# Binding beside a proline in an acidic loop

A proline sits between an aspartate and a glutamate in a loop of our target, a DUF2513 domain-containing protein from Pseudomonas. Nearby helices add hydrophobic side chains and more acids. Against this surface lies a helical minibinder of 86 residues.

The target sequence: MKRDNKLVFDVLAFIESTDTTYGPTLSEVLQAICSQRGVREGGDAEEVLIDRIIYHLDILETGNLVTQSADDMCDNDPEQIYYQLTWTGHDQLDALRMAGGFR

The starting binder: SVERMIEKVERSVDNLLASVSPRIAFMIIARWLKRKGVNVDGLQEEFSRYLKEGGPSKEEAGRFLKPLFRRAIEAWDRRERRRRGQ

Co-folded model of the target and the binder:
Amino acid sequence: MKRDNKLVFDVLAFIESTDTTYGPTLSEVLQAICSQRGVREGGDAEEVLIDRIIYHLDILETGNLVTQSADDMCDNDPEQIYYQLTWTGHDQLDALRMAGGFR
Amino acid sequence: SVERMIEKVERSVDNLLASVSPRIAFMIIARWLKRKGVNVDGLQEEFSRYLKEGGPSKEEAGRFLKPLFRRAIEAWDRRERRRRGQ
């Protein structure tokens, strides 16, 4: 799967926009991006987009642009997986805004 | 424990379906299980086939998802018990 800079921008911008110390949950990221793109529940387009979002979150994490945190050290729930931008993640988002004309 | 994992998953199915689509709920839980070492291969295809057979209510989706994930967790538990029992 190829890296998509528009999707990277959308994901990073959404994480930045979440006004909490923990950042948004995985659930909130998936729902927000699907909603922004007008993707209907139950369709094939939803499945494709969810797979692409998760791929990008994984490569952003391995690239140290985001960190994933859990609800506690020993025991987490599936709905309590959170994402925060790293310092480098903020820098990359700023760079995308300056270079790409994303808003 | 296996019982705690099943409890968490079944609770998470209900909690997630209250706010997100069945496909999002499936993916979050399947991914969480995969990171725990549970084999989730084939579950996405089973659920996608189920969704294509008719647009279930969230209640119906929950009744499908809970046994689906329980089966995977119980298979994982059996493999872990055999490995540790040697």

All structures and binding effects here are computed, and no binder has been made or tested. Each candidate makes one swap in the parent, the best design so far.

At the start, the binder's first helix meets the target loop around that proline, P78. Its second helix spans P78 and the target's L26, L30, I50 and I54, while its third reaches the target's D44 and E47.

## V to I at position 20

What does a larger side chain do in the loop between the first two helices? It gives a predicted loss. V20 grazes the target's S27 and Q31, whereas I20 rests against Q31. Binder S19 loses its backbone hydrogen bond to Q31, and binder R23 leaves the target's I50, so the extra bulk may disturb its neighbors.

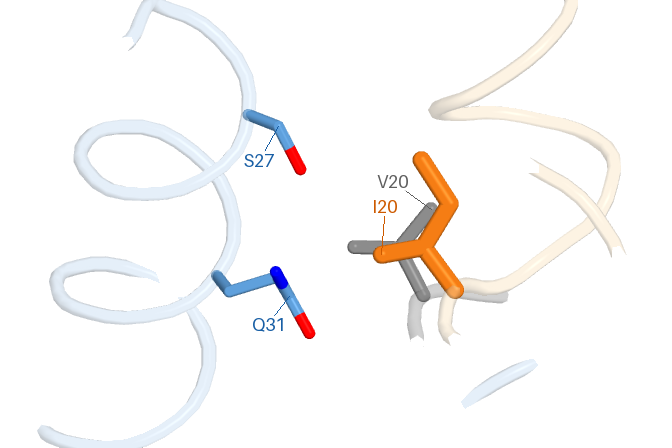
V to I at position 20 near target S27 and Q31, with the old side chain gray, the new one orange and target residues blue. Each close-up shows one of several predicted models, with close polar atoms joined by dashes; some don't hold up in repeat predictions, and the text doesn't count them.

## S to R at position 12

How does arginine fare facing the acidic loop? It underperforms badly in silico. Both residues touch the target's P78, but only serine hydrogen-bonds to E79. Despite some new contacts nearby, binder N15 and L16 also lose E79, and K8 loses D77. Arginine is probably too long for this spot.

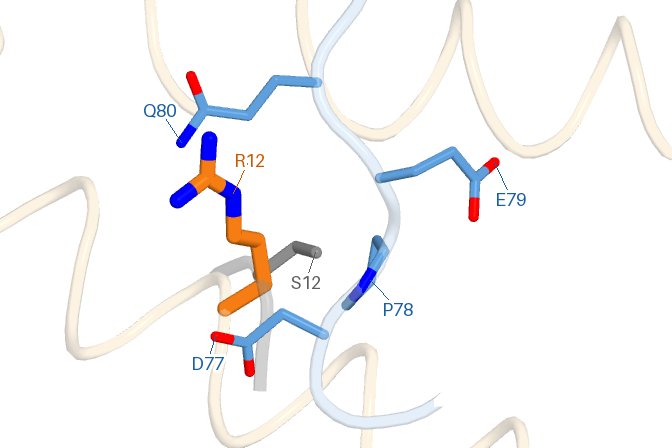
S to R at position 12, with target D77, P78, E79 and Q80.

## R to A at position 11

And if the neighboring arginine is trimmed to alanine? The candidate ties in silico. The salt bridge to the target's D77 disappears, and A11 makes no steady contact. Binder K8 also pairs with D77, which may make R11 redundant.

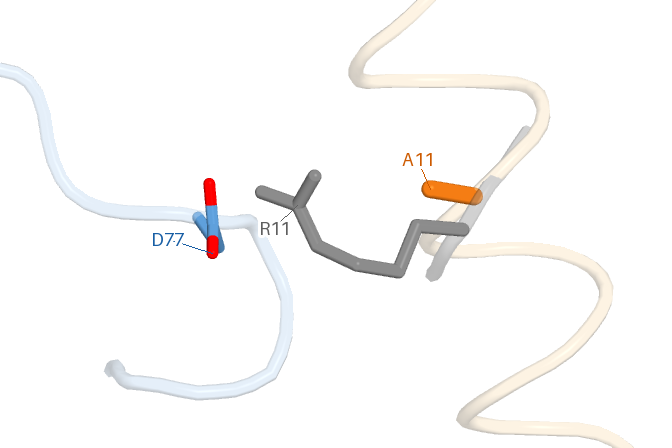
R to A at position 11, with target D77.

## S to T at position 21

Does an added methyl matter just before the second helix? Predicted binding is unchanged. Threonine keeps the hydroxyl and, like serine, touches the target's E41 and hydrogen-bonds to E46.

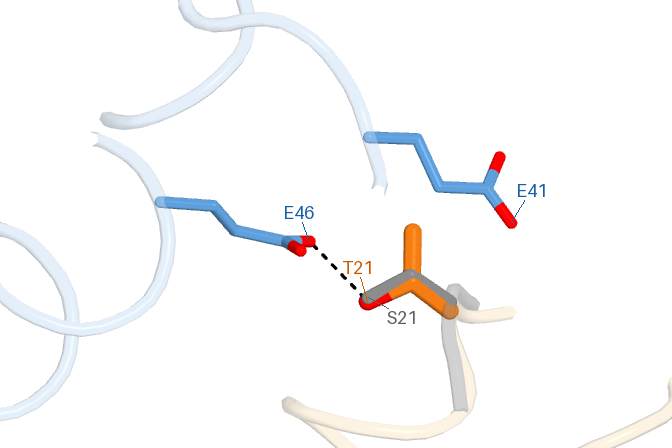
S to T at position 21, with target E41 and E46.

## L to R at position 16

What about a charge in place of this first-helix leucine? The result is a large predicted loss. L16 lies against the target's E79, while R16 forms a salt bridge with D77. Meanwhile binder K8 loses D77, N15 loses E79 and I28 loses the target's L30. The new pairing seems to come at the expense of existing ones.

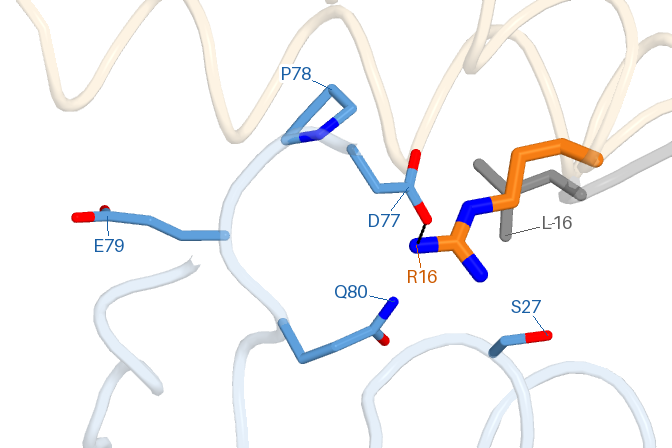
L to R at position 16, with target S27 and D77 through Q80.

## P to T at position 22

Can threonine stand in for the proline starting the second helix? It underperforms in silico. P22 only brushes the target's E41, T22 has no steady contact, and binder S48 loses its hydrogen bond to the target's E47. Proline's rigid backbone may matter more than anything it touches.

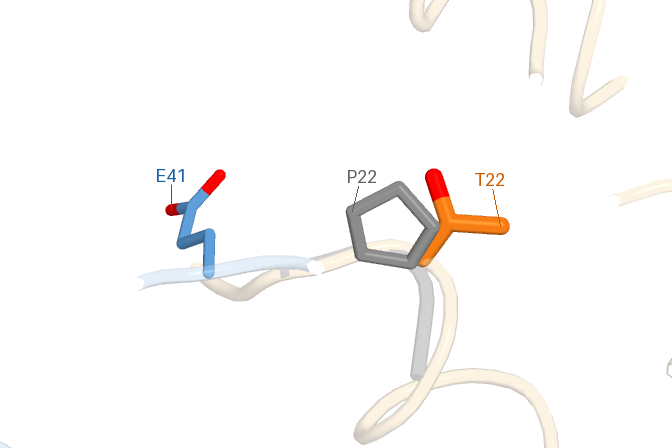
P to T at position 22, with target E41.

## L to F at position 16

How does an aromatic ring do here? It brings no predicted change. F16 keeps leucine's contact with the target's E79 and adds P78, though binder I29 loses P78 and other contacts shuffle. Together with the arginine result, this suggests a preference for hydrophobic side chains.

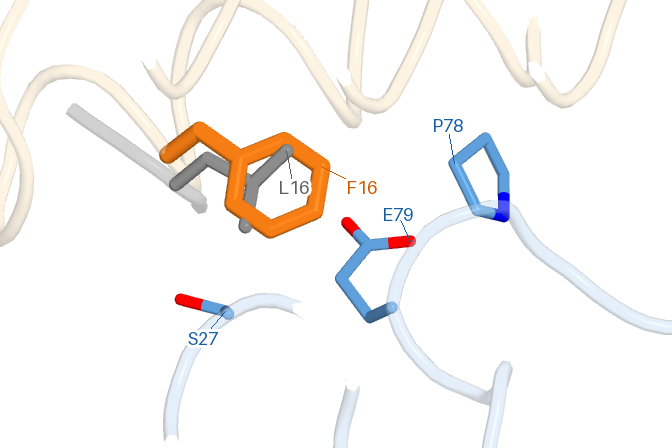
L to F at position 16, with target S27, P78 and E79.

## P to I at position 22

What if the proline becomes isoleucine? A large predicted loss follows. I22 gives up the faint contact with the target's E41, and the binder shifts its pose: S12 leaves the target's P78 and E79, and K8 trades D77 for D72 and N76. Both replacements at 22 branch close to the backbone and lack proline's ring, so they may alter how the second helix begins.

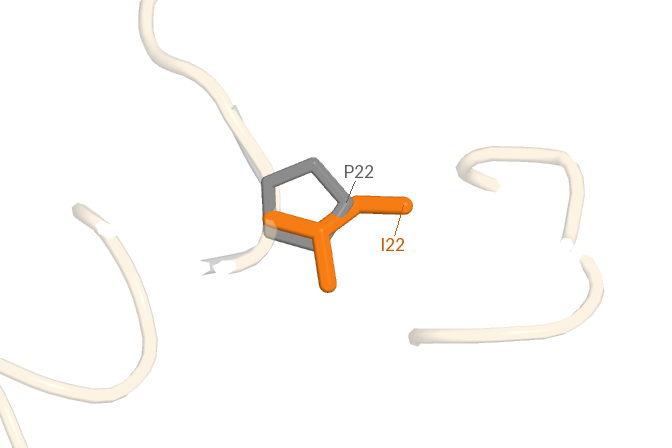
P to I at position 22, with the old binder overlaid on the new pose and no target residue near enough to draw.

## N to E at position 15

What happens when an acid faces the acidic loop? The candidate holds level in silico. N15 hydrogen-bonds to the target's E79, whereas E15 puts a like charge beside it. The contacts do not explain why this is tolerated.

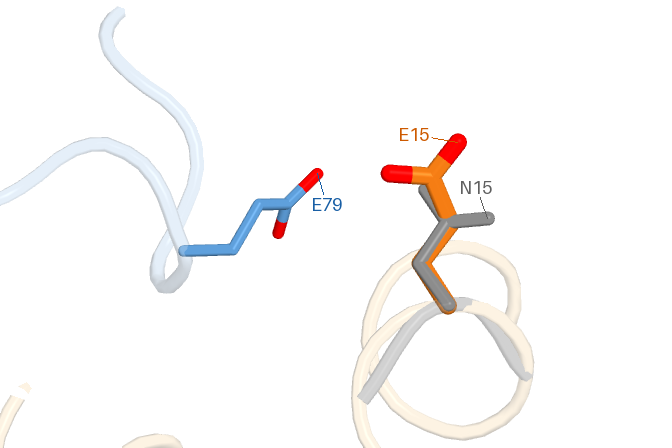
N to E at position 15, with target E79.

## I to T at position 28

How does a smaller, polar residue fare midway along the second helix? It outperforms the parent in silico. I28 touches the target's L26, S27, L30 and P78, while T28 rests mainly on S27. Binder I24 now reaches S27, and W32 gains the target's D77 and I81, although R23 loses I50 and R35 loses D58. Less bulk may let the helix settle more comfortably. This candidate becomes the parent.

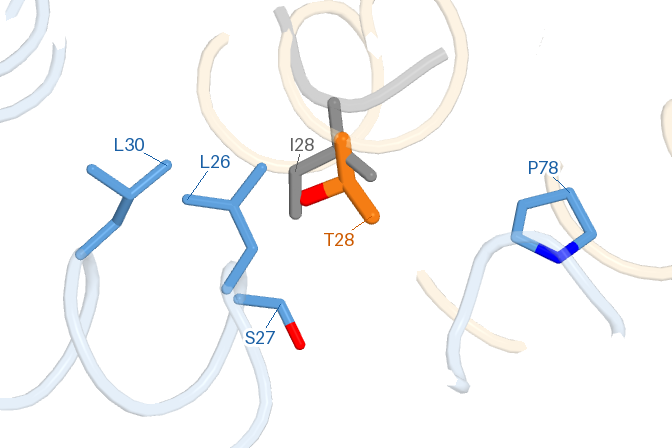
I to T at position 28, with target L26, S27, L30 and P78.

## R to Y at position 31

What does tyrosine do one turn further along? It delivers a predicted gain. R31 lies against the target's L26 and I54 and forms a salt bridge with D58. Y31 keeps that packing, adds I81 and hydrogen-bonds to D58 and Q68, while binder R23 regains I50. A ring tipped with a hydroxyl plausibly suits a hydrophobic patch with a polar rim. The parent now carries both T28 and Y31.

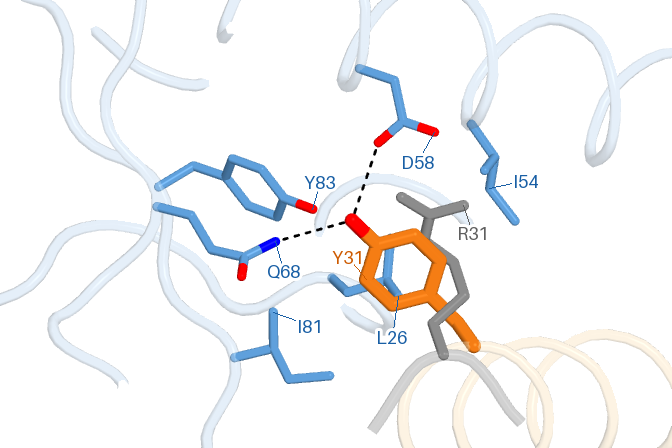
R to Y at position 31, with target L26, I54, D58, Q68, I81 and Y83.

## S to G at position 19

Does removing the side chain at the end of the first helix matter? The candidate matches the parent in silico. S19 has no steady contact in this parent, and G19 makes a backbone hydrogen bond to the target's Q31. Glycine's flexibility may offset that bond.

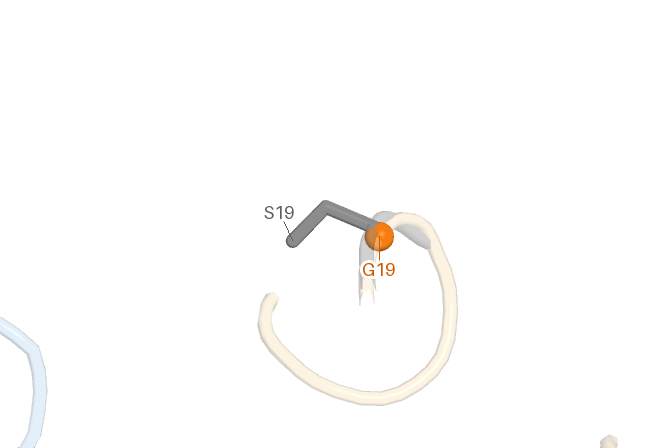
S to G at position 19, with no target residue near enough to draw.

## R to F at position 23

What about an uncharged ring early in the second helix? There is no predicted gain or loss. In this parent, R23 lies along the target's E46, E47 and I50 without salt bridges. F23 keeps E47 and I50, suggesting that packing matters more here than charge.

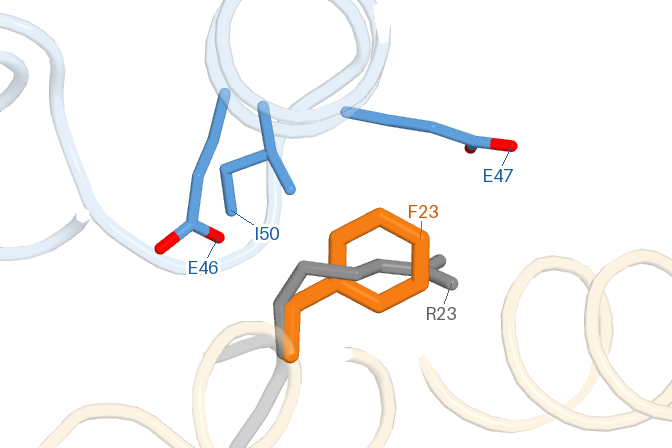
R to F at position 23, with target E46, E47 and I50.

## W to V at position 32

How does valine compare with tryptophan against the acidic loop? The two come out even in silico. W32 hydrogen-bonds to the target's N76 and covers N76, D77, P78 and I81; V32 touches E79 and I81. Binder R35 gains I81, but K8, R11 and S12 each lose a polar link to the loop. The contacts leave the tie unexplained.

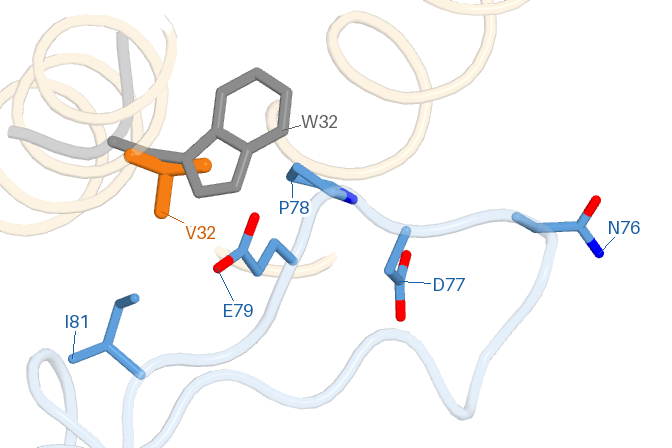
W to V at position 32, with target N76 through E79 and I81.

## R to Y at position 23

Does a ring with a hydroxyl behave differently at 23? Predicted binding again stays level. Y23 keeps arginine's packing on the target's E47 and I50, drops E46 and hydrogen-bonds to D51. Binder Q44 loses its bond to E47, perhaps cancelling any benefit.

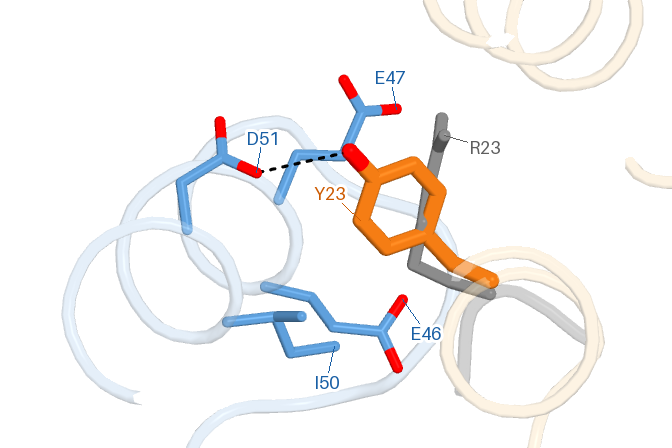
R to Y at position 23, with target E46, E47, I50 and D51.

## R to Y at position 11

How does tyrosine do in the first helix? It performs like the parent in silico. As with alanine, the salt bridge to the target's D77 goes and no steady contact replaces it, another sign that the bridge is dispensable.

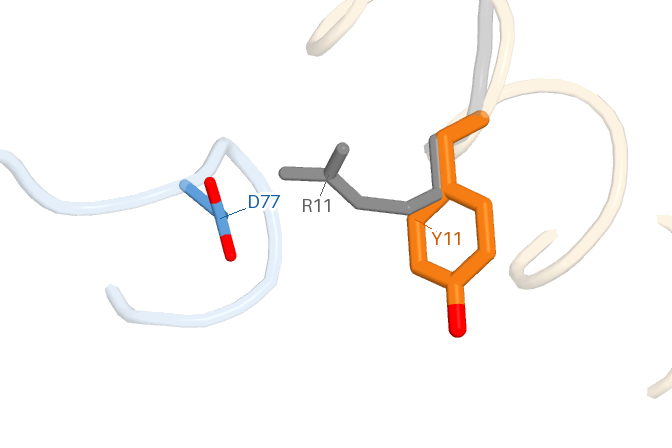
R to Y at position 11, with target D77.

## V to N at position 20

What does a polar residue do in the connecting loop? The prediction hardly moves. V20 now rests on the target's Q31, while N20 only skims S27 and Q31. Given the earlier isoleucine result, close packing here appears to offer little.

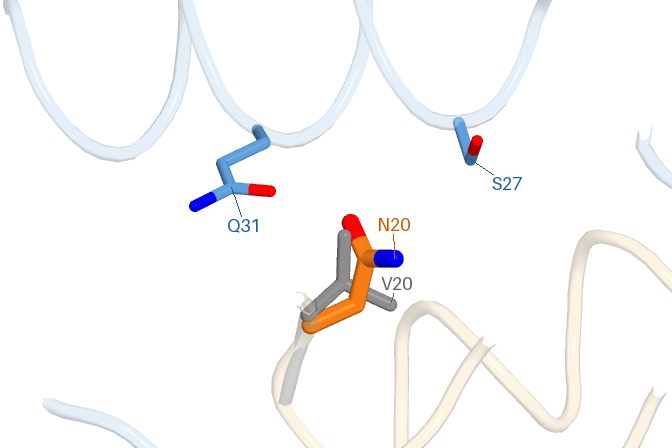
V to N at position 20, with target S27 and Q31.

## R to F at position 35

And phenylalanine late in the second helix? It draws with the parent in silico. R35 forms a salt bridge with the target's E61, whereas F35 just grazes Q68. That bridge, at the edge of the site, probably contributes little.

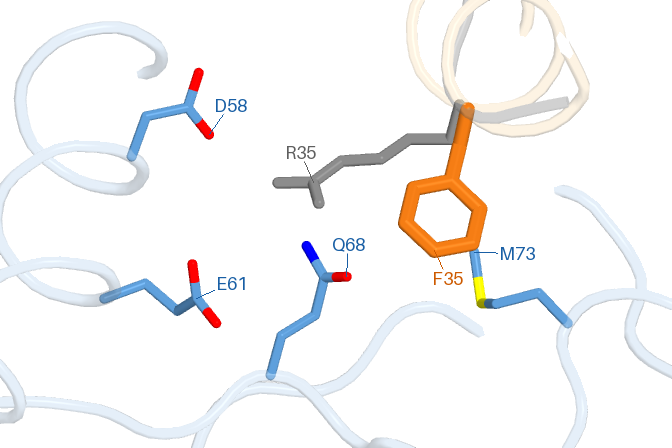
R to F at position 35, with target D58, E61, Q68 and M73.

## What this target wants

The best design carries I to T at position 28 and R to Y at position 31. It far outperforms the starting binder in silico, and its interface is predicted with confidence.

The final binder: SVERMIEKVERSVDNLLASVSPRIAFMTIAYWLKRKGVNVDGLQEEFSRYLKEGGPSKEEAGRFLKPLFRRAIEAWDRRERRRRGQ

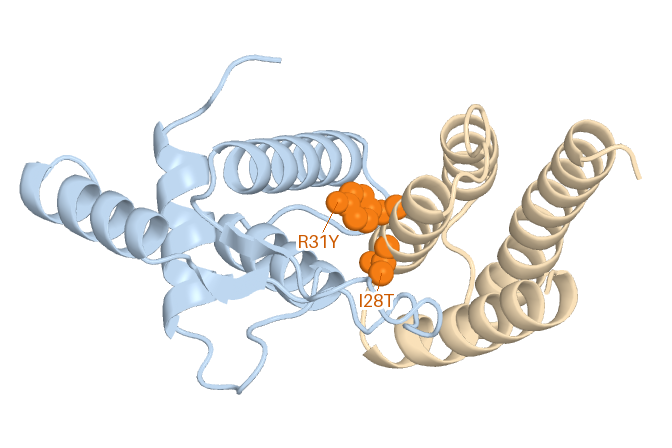
The final complex, with the target pale blue, the binder pale orange and the changed side chains as orange spheres.

The predictions favor an interface centered on the binder's second helix. Position 28 does better with compact threonine than isoleucine against the target's S27 and P78. Position 31 favors tyrosine, which covers the target's L26, I54 and I81 while bonding to D58 and Q68. Binder I24, M27 and I29 supply further hydrophobic packing, though no swap tests them. Position 23 accepts arginine or an aromatic ring over the target's I50, and 32 accepts tryptophan or valine.

Along the acidic loop, the models favor small, hydrogen-bonding serine at binder position 12 and leucine or phenylalanine at 16. Arginine at either is predicted to be very costly, as opposite charge alone does not ensure a fit, while the salt bridges from 11 and 35 appear optional. Between the helices, the predictions favor keeping proline at 22, accept serine or threonine at 21, and argue against isoleucine at 20.